User: A tryptophan sits among the strands that form the binding site on my target, an ATP-binding protein from Actinomycetes.

Target: MGPHGDSDSRAHPPPDGYLTRAGYALDGGPGCISDARHHATAFLDDARAAHHLTVSERARDLTELVVSELVTNALKYAPGPVLMELCVSTESVDVVVWDSDPTVPAALAFDPGRIGRHGMEIVRAVTTGLFVEQEPIGKRITARIALTGAPSLA

Starting 68-residue minibinder: MSEAERREAEYRELVRRYDRLSGPEGRRRLREAEERGASEEELRRLWDEMIEEMPALLERIQALQALQ

Predicted structure:
Amino acid sequence: MGPHGDSDSRAHPPPDGYLTRAGYALDGGPGCISDARHHATAFLDDARAAHHLTVSERARDLTELVVSELVTNALKYAPGPVLMELCVSTESVDVVVWDSDPTVPAALAFDPGRIGRHGMEIVRAVTTGLFVEQEPIGKRITARIALTGAPSLA
Amino acid sequence: MSEAERREAEYRELVRRYDRLSGPEGRRRLREAEERGASEEELRRLWDEMIEEMPALLERIQALQALQ
């Protein structure tokens, strides 16, 4: 019996499926993380226009933050290719990072200094879901961010 | 069939292919290779090939979305 980094380690697509998605190969060159943030904001702007979605400024800011944190960790530790995938539904955007380091994110959760204590705490605090799928050689981390901010529903 | 309808059909087909490649079923192939005794180097090569194939599919998917 091992601890789990989320409530369910299976894949977690949004209930209504994805309206659009995009992917970006990340090579770790100069400006790579800044480019990843710009890809994410452009993706959200395009999805908003094409599908008439409400995307709050908070959701844009949180998406940039989550992209920065997840991509920074992947590029710092993974020996091979890194892919960032962005997937949007009517209520959320998923930031998905694939890397070639099978180091368990649950171990990262148990050792907060590995991602940077503030980085992991922030990602978990601002997302509505954080899921890790480990494979023998690599992993896929999915962070789900509400497009309008769930607390404002009251 | 209009050009927009053809693009939508291709988009849906590419999304299905991407999901087969990258989803739990596609990743199960990696686990099966491990169970058959594939070396760590062989497993890494399979993983890297999968990851390297994904951007081309996603780029085409994104290009089709941009034409809507």

How do they meet?

Reply: That tryptophan is the target's Trp98. The binder's third helix lies across it and the neighbouring strands, the second helix meets the target around Glu135 and Pro136, and the first reaches target Glu85. All structures and outcomes here are computed, not measured.

User: What's the likely effect of R6A, P55Q and Q65E together?

Reply: Likely a gain in binding, making this mutant the best design so far. Binder Gln55 keeps proline's contact with target Leu83 and adds Ala25, and removing a proline may steady the helix. Binder Glu65 hydrogen-bonds to target Thr20 as glutamine does, while position 6 makes no lasting contact. No single substitution can take the credit.

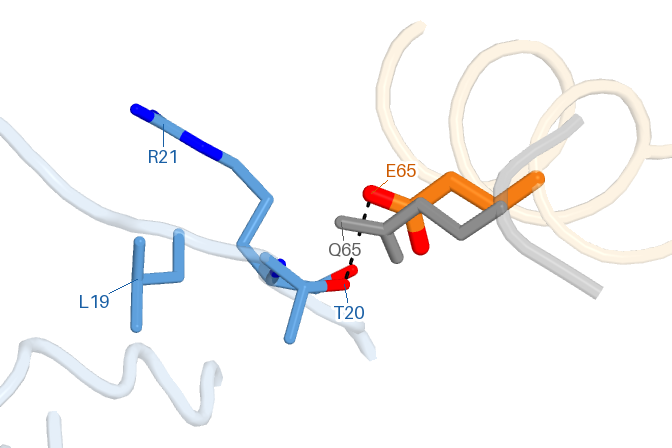
Q65E beside target Leu19, Thr20 and Arg21, with the old side chain gray, the new one orange and target residues blue. Here and below, any dashes link polar atoms that lie close in one sampled model; the discussion ignores those that don't recur across predictions.

User: Should I51V bind worse than the best design so far?

Reply: Yes, it is predicted to bind far worse. Binder Ile51 rests against target Pro81, Leu83 and Trp98, and with valine no reliable complex emerges. Being one carbon shorter, valine may leave this hydrophobic patch underfilled.

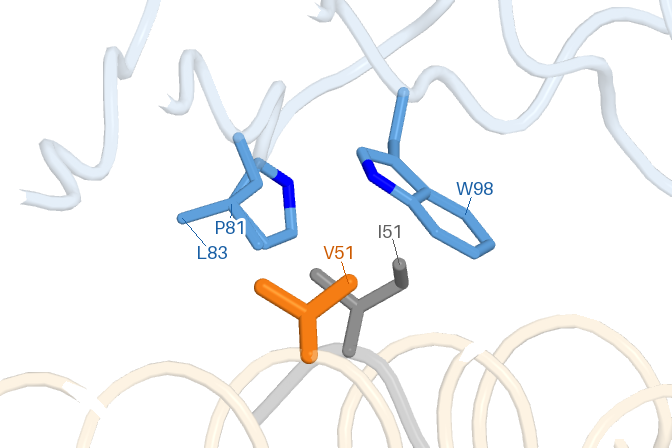
I51V with target Pro81, Leu83 and Trp98.

User: Summarise the binding consequence of Y18Q, E40R and Q55R.

Reply: Greatly reduced predicted binding. The binder sits differently, losing the hydrogen bond from Tyr18 to target Glu85, the packing of Gln55 against target Ala25 and Leu83, and Glu40's faint contact with target Ile137. None of the replacements finds a steady partner.

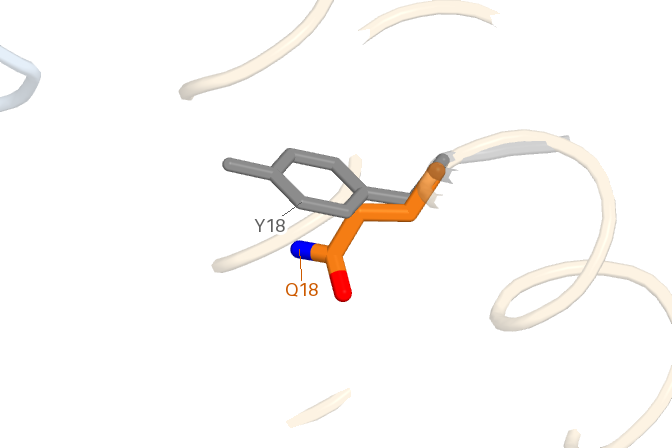
Y18Q, with the old binder laid onto the new pose.

User: After E3A and L14A, does binding go down?

Reply: No, predicted binding goes up, and both substitutions are carried forward. Neither binder position holds on to the target before or after, so contacts don't explain the gain. Alanine favors helices and might stabilise the first one.

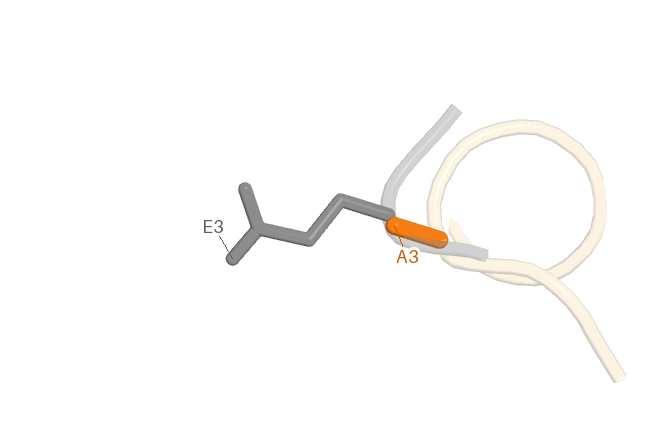
The binder's E3A substitution in close-up.

User: Explain briefly how W47Q changes binding.

Reply: It severely erodes predicted binding. Binder Trp47 touches target Trp98, Asp99 and Ser100, along with Glu135, Ile137, Gly138 and Lys139. With glutamine the binder cannot be placed confidently, probably because it takes a broad ring to bridge these two stretches of the target.

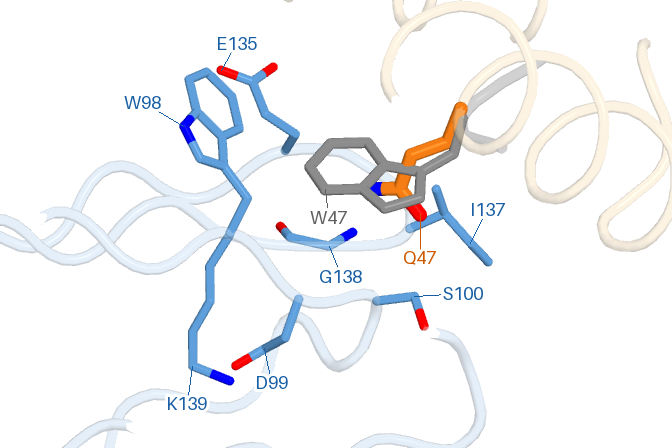
W47Q laid onto the earlier pose, near target Trp98, Asp99, Glu135 and Ile137.

User: What are E34D and R44E likely to do?

Reply: Likely no real change, so they are not kept. Binder position 34 still meets target Pro136, though binder Leu30 no longer does. Binder Glu44 loses arginine's hydrogen bond to target Ser100 but stays against Ile137, suggesting that this bond is dispensable.

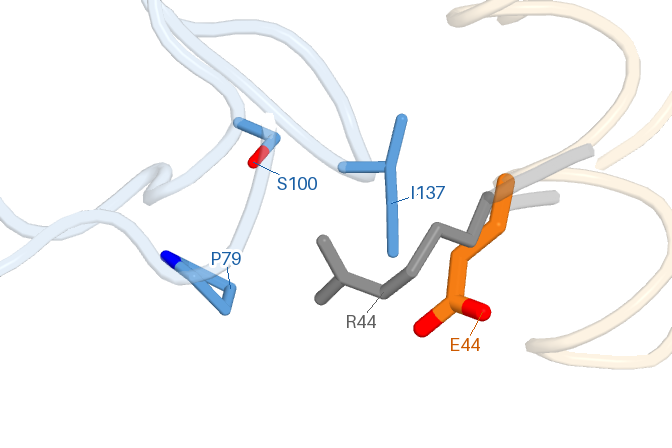
R44E with target Pro79, Ser100 and Ile137.

User: Should the mutant with L30H, E40W and I51L bind worse than the best design so far?

Reply: Yes, weaker binding is expected. The binder repositions: its residue 30 moves from target Pro136 to Pro81, and its residue 40 from target Ile137 to Gly23, Leu83, Glu85 and Trp98. Its residue 51 leaves target Leu83 and Trp98 for Pro81, Ser100 and Ile137. The new tryptophan may compete for the hydrophobic patch, though its effect isn't isolated.

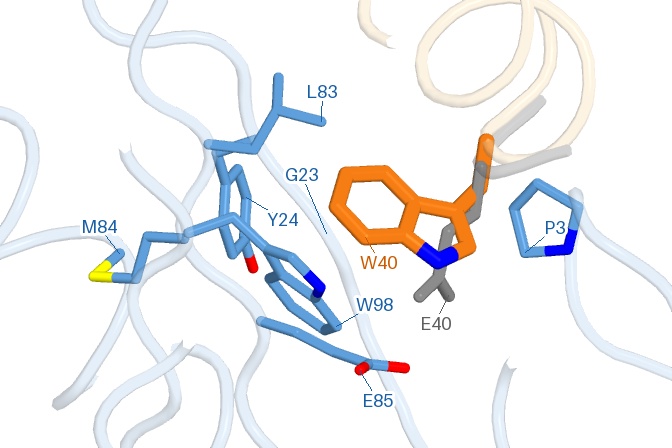
E40W near target Gly23, Leu83, Glu85 and Trp98, with the old binder laid onto the new pose.

User: Sum up what I61W means for binding.

Reply: Sharply reduced binding, as modelled. Either side chain touches target Arg21, but binder Leu58 now loses that residue, and binder Glu65 stops packing against target Thr20. The bulky ring may crowd this end of the interface. A new hydrogen bond from binder Trp47 to the target's Asp99 backbone, and a contact between binder Ile51 and target Pro81, apparently don't compensate.

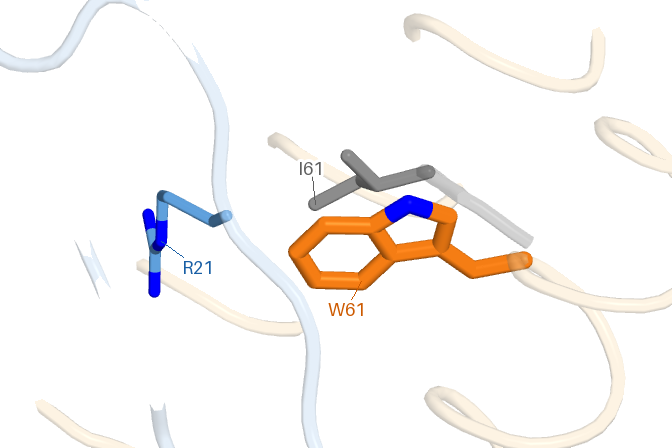
I61W beside target Arg21.

User: With W47N, M54Q and I61W, does binding drop?

Reply: Yes, predicted binding drops steeply, leaving no dependable arrangement. Polar side chains replace the binder's bridging Trp47 and its Met54, which covers target Leu83 and Trp98. Stripping that cover plausibly hurts, but I61W, beside target Arg21, is already damaging alone.

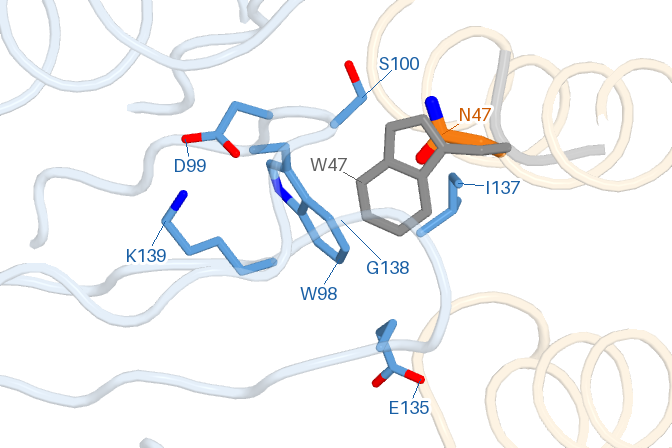
W47N laid onto the earlier pose, near target Trp98, Ser100, Ile137 and Lys139.

User: How do D19E, E34K and I51G change binding?

Reply: They are predicted to erode it badly. Beforehand, binder Asp19 forms a salt bridge with target Arg21, binder Glu34 meets target Pro136, and binder Ile51 covers target Leu83 and Trp98. Afterwards the binder has no clear placement. Glycine is a reasonable suspect, since even valine seems too small at position 51.

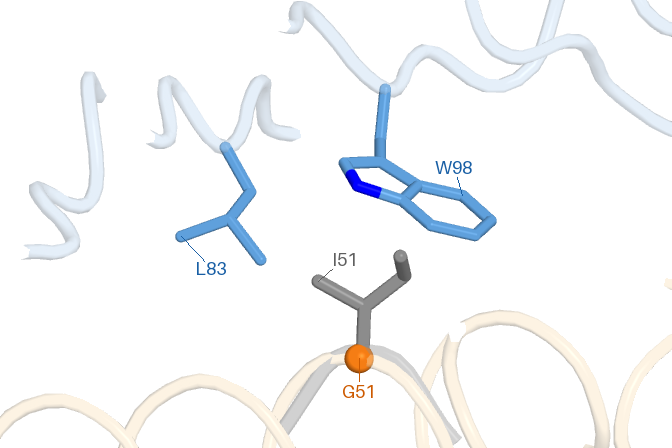
I51G laid onto the earlier pose, with target Leu83 and Trp98.

User: What's the likely effect of W47F?

Reply: Likely a loss in binding. In an altered pose, binder Phe47 keeps target Trp98 and Asp99 and picks up Pro81, Val82 and Leu83, but gives up Ser100 and the whole stretch around Ile137. An aromatic ring alone seems insufficient without tryptophan's size or ring NH.

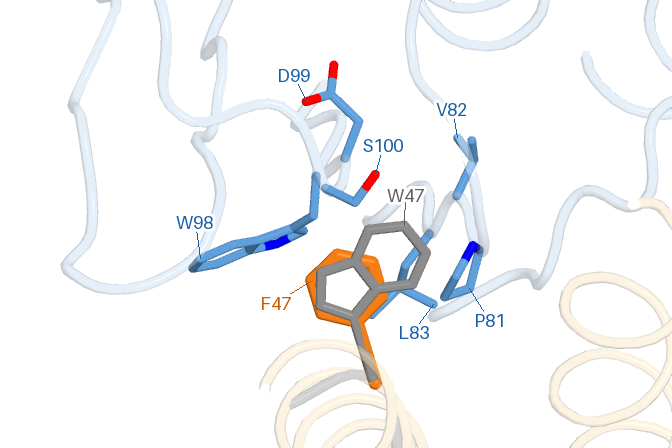
W47F near target Pro81, Leu83, Trp98 and Asp99, with the old binder laid onto the new pose.

User: Should R31K, E34R and Q62A make binding worse?

Reply: No, it should stay about the same, and the mutant is not kept. Binder Lys31 preserves the salt bridge to target Glu135 and touches Pro136, which binder position 34 also still meets. Binder Ala62 only grazes target Arg21, giving up glutamine's contact with Ala22 and hydrogen bond to the Gly23 backbone. Gains and losses could be cancelling.

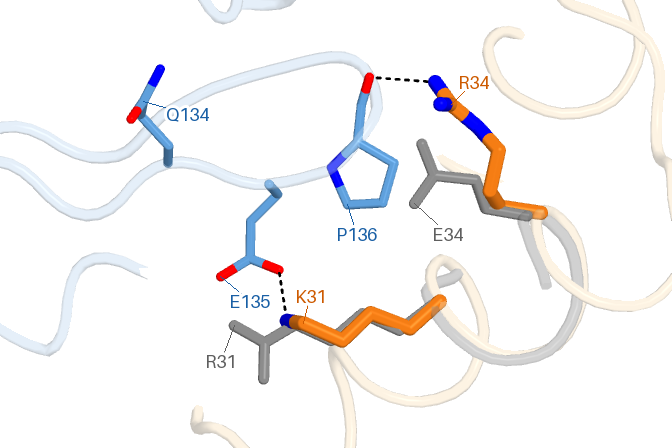
R31K and E34R with target Gln134, Glu135 and Pro136.

User: Summarise the consequence of E34K and E65N.

Reply: Reduced predicted binding. The binder settles differently, with its residue 34 leaving target Pro136 for a salt bridge to target Asp35. Binder Asn65 lacks glutamate's hydrogen bond and packing with target Thr20, perhaps because it is shorter, though either substitution could drive the move.

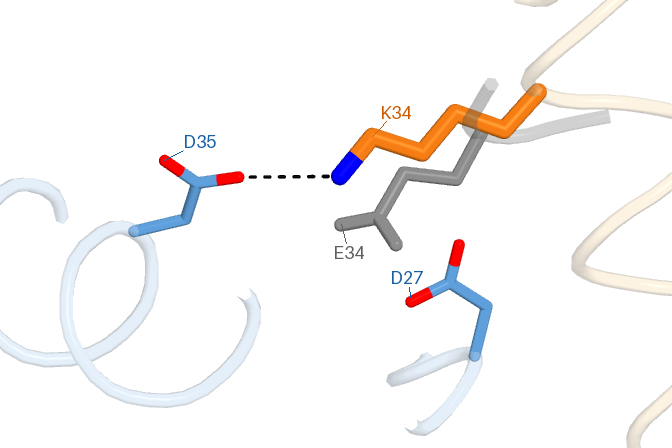
E34K near target Asp27 and Asp35, with the old binder laid onto the new pose.

User: After M50Q, does binding go down?

Reply: Yes, computed binding goes down. Binder Met50 lies against target Trp98, whereas glutamine hardly reaches it. Binder Arg27 also loses that ring, although binder Ser22 gains a backbone hydrogen bond to target Arg140. The ring probably prefers methionine's nonpolar surface to an amide.

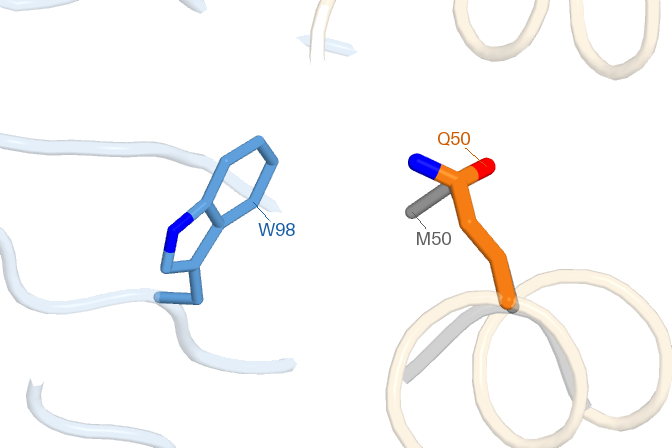
M50Q beside target Trp98.

User: Explain briefly how E34R alone changes binding.

Reply: It boosts predicted binding and joins the best design so far. Both side chains rest on target Pro136, so contacts don't account for the difference. Reversing the charge may suit nearby target Glu133 and Glu135, although the earlier mutants combining a positive residue here with other substitutions show no gain.

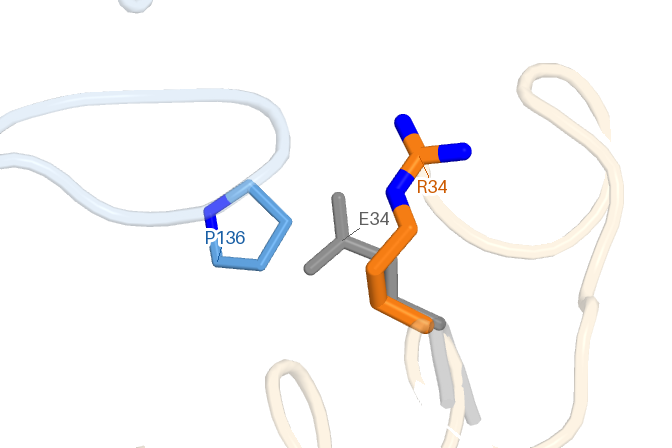
E34R beside target Pro136.

User: What's the likely effect of L43F, L58Y and Q62A?

Reply: Likely a large loss in binding. The binder reorients, its residue 43 moving from target Ile137 to Ala25, and its residue 58 from target Arg21, Gly23 and Glu85 to Pro136 and Ile137. Its residue 62 lets go of target Ala22 and Gly23. The larger rings may not fit where the leucines sit.

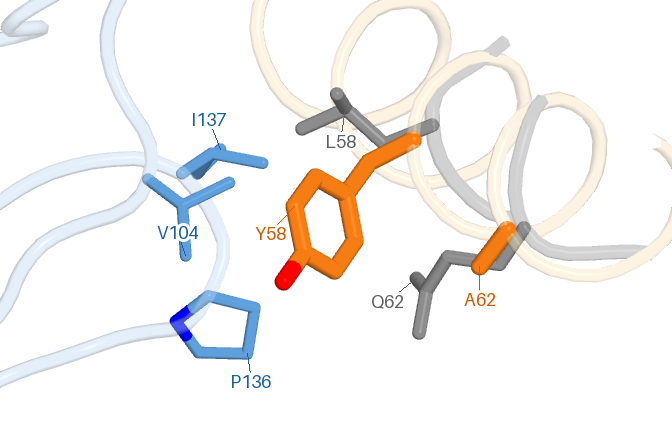
L58Y and Q62A with target Val104, Pro136 and Ile137, the old binder laid onto the new pose.

User: Should L58P bind worse than the best design so far?

Reply: Yes, far worse by prediction. Binder residue 58 abandons target Arg21, Gly23 and Glu85 for Ile137 in a rearranged complex. Proline lacks the backbone NH that a helix relies on, so it probably distorts the main binding helix as well as removing leucine's packing.

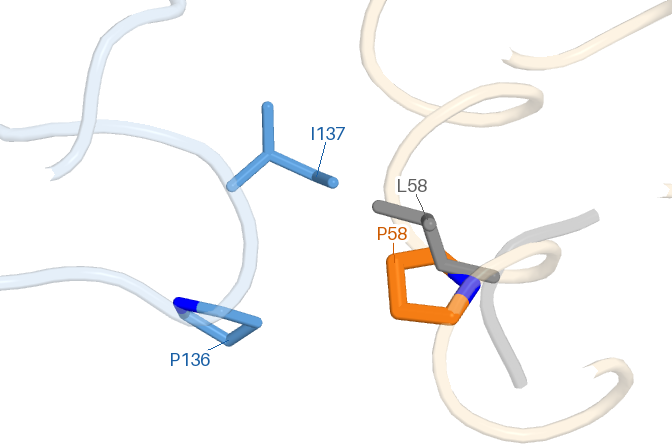
L58P near target Pro136 and Ile137, with the old binder laid onto the new pose.

User: Sum up what A9R and Y11K mean for binding.

Reply: Essentially unaltered predicted binding, so neither is kept. These positions on the binder's first helix have no lasting target contact in either design, which may be why they tolerate charge.

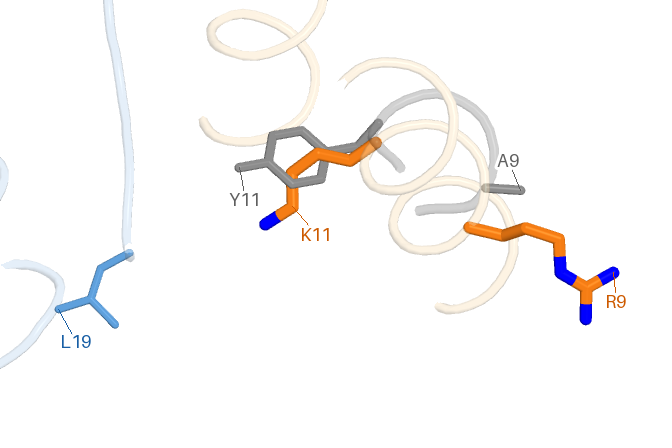
Y11K and A9R with target Leu19.

User: With Y18W, I51M and E65Y, does binding fall?

Reply: Yes, it is predicted to fall a long way. In a changed orientation, binder residue 18 trades its hydrogen bond to target Glu85 for contact with Pro102 and Val104. Binder residue 51 keeps target Trp98 but swaps Leu83 for Ile137, and binder residue 65 loses target Thr20. The three effects can't be separated.

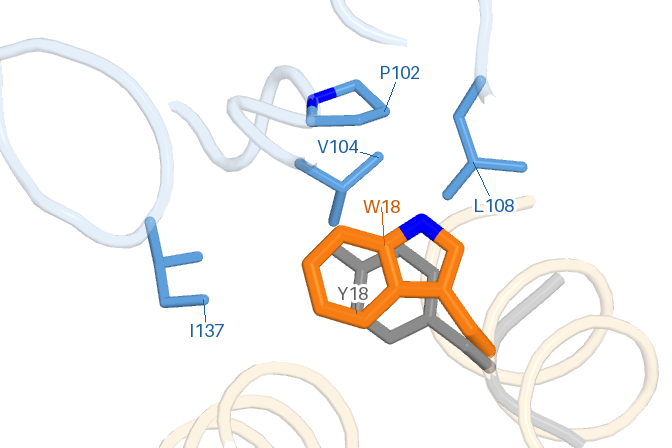
Y18W near target Pro102, Val104, Leu108 and Ile137, with the old binder laid onto the new pose.

User: Which design is best overall?

Reply: The one carrying E3A, R6A, L14A, E34R, P55Q and Q65E. It is predicted to bind far better than the start, with a confidently modelled interface.

Its sequence: MSAAEAREAEYREAVRRYDRLSGPEGRRRLREARERGASEEELRRLWDEMIEEMQALLERIQALEALQ

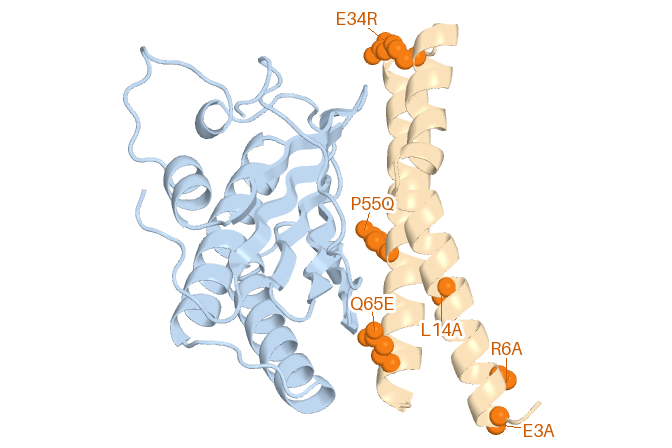
The final complex, with the target pale blue, the binder pale orange and side chains that differ from the start as orange spheres.

User: What does this target want from a binder?

Reply: The predictions favor closely fitted hydrophobic cover for target Trp98 and Leu83. Single substitutions support tryptophan at binder position 47, reaching across to target Ile137, along with isoleucine at 51, methionine at 50 and, further along the helix, leucine at 58. Binder Met54 shares the hydrophobic patch but is never changed alone.

Around that core, the favored design pairs binder Tyr18 with target Glu85, binder Asp19 with target Arg21, and binder Glu65 with target Thr20, though their individual worth is uncertain. The binder's second helix offers Arg27 and Arg31 to the target's acidic strand around Glu135, and arginine is preferred to glutamate at binder position 34. Binder Gln55 and the first-helix alanines are favored only as parts of combinations.

The predictions argue against smaller or polar side chains in the core, proline at binder position 58 and tryptophan at 61. They also suggest caution with extra aromatic bulk along the interface, since the mutants that settle into a different pose all fare worse, whatever new contacts they make.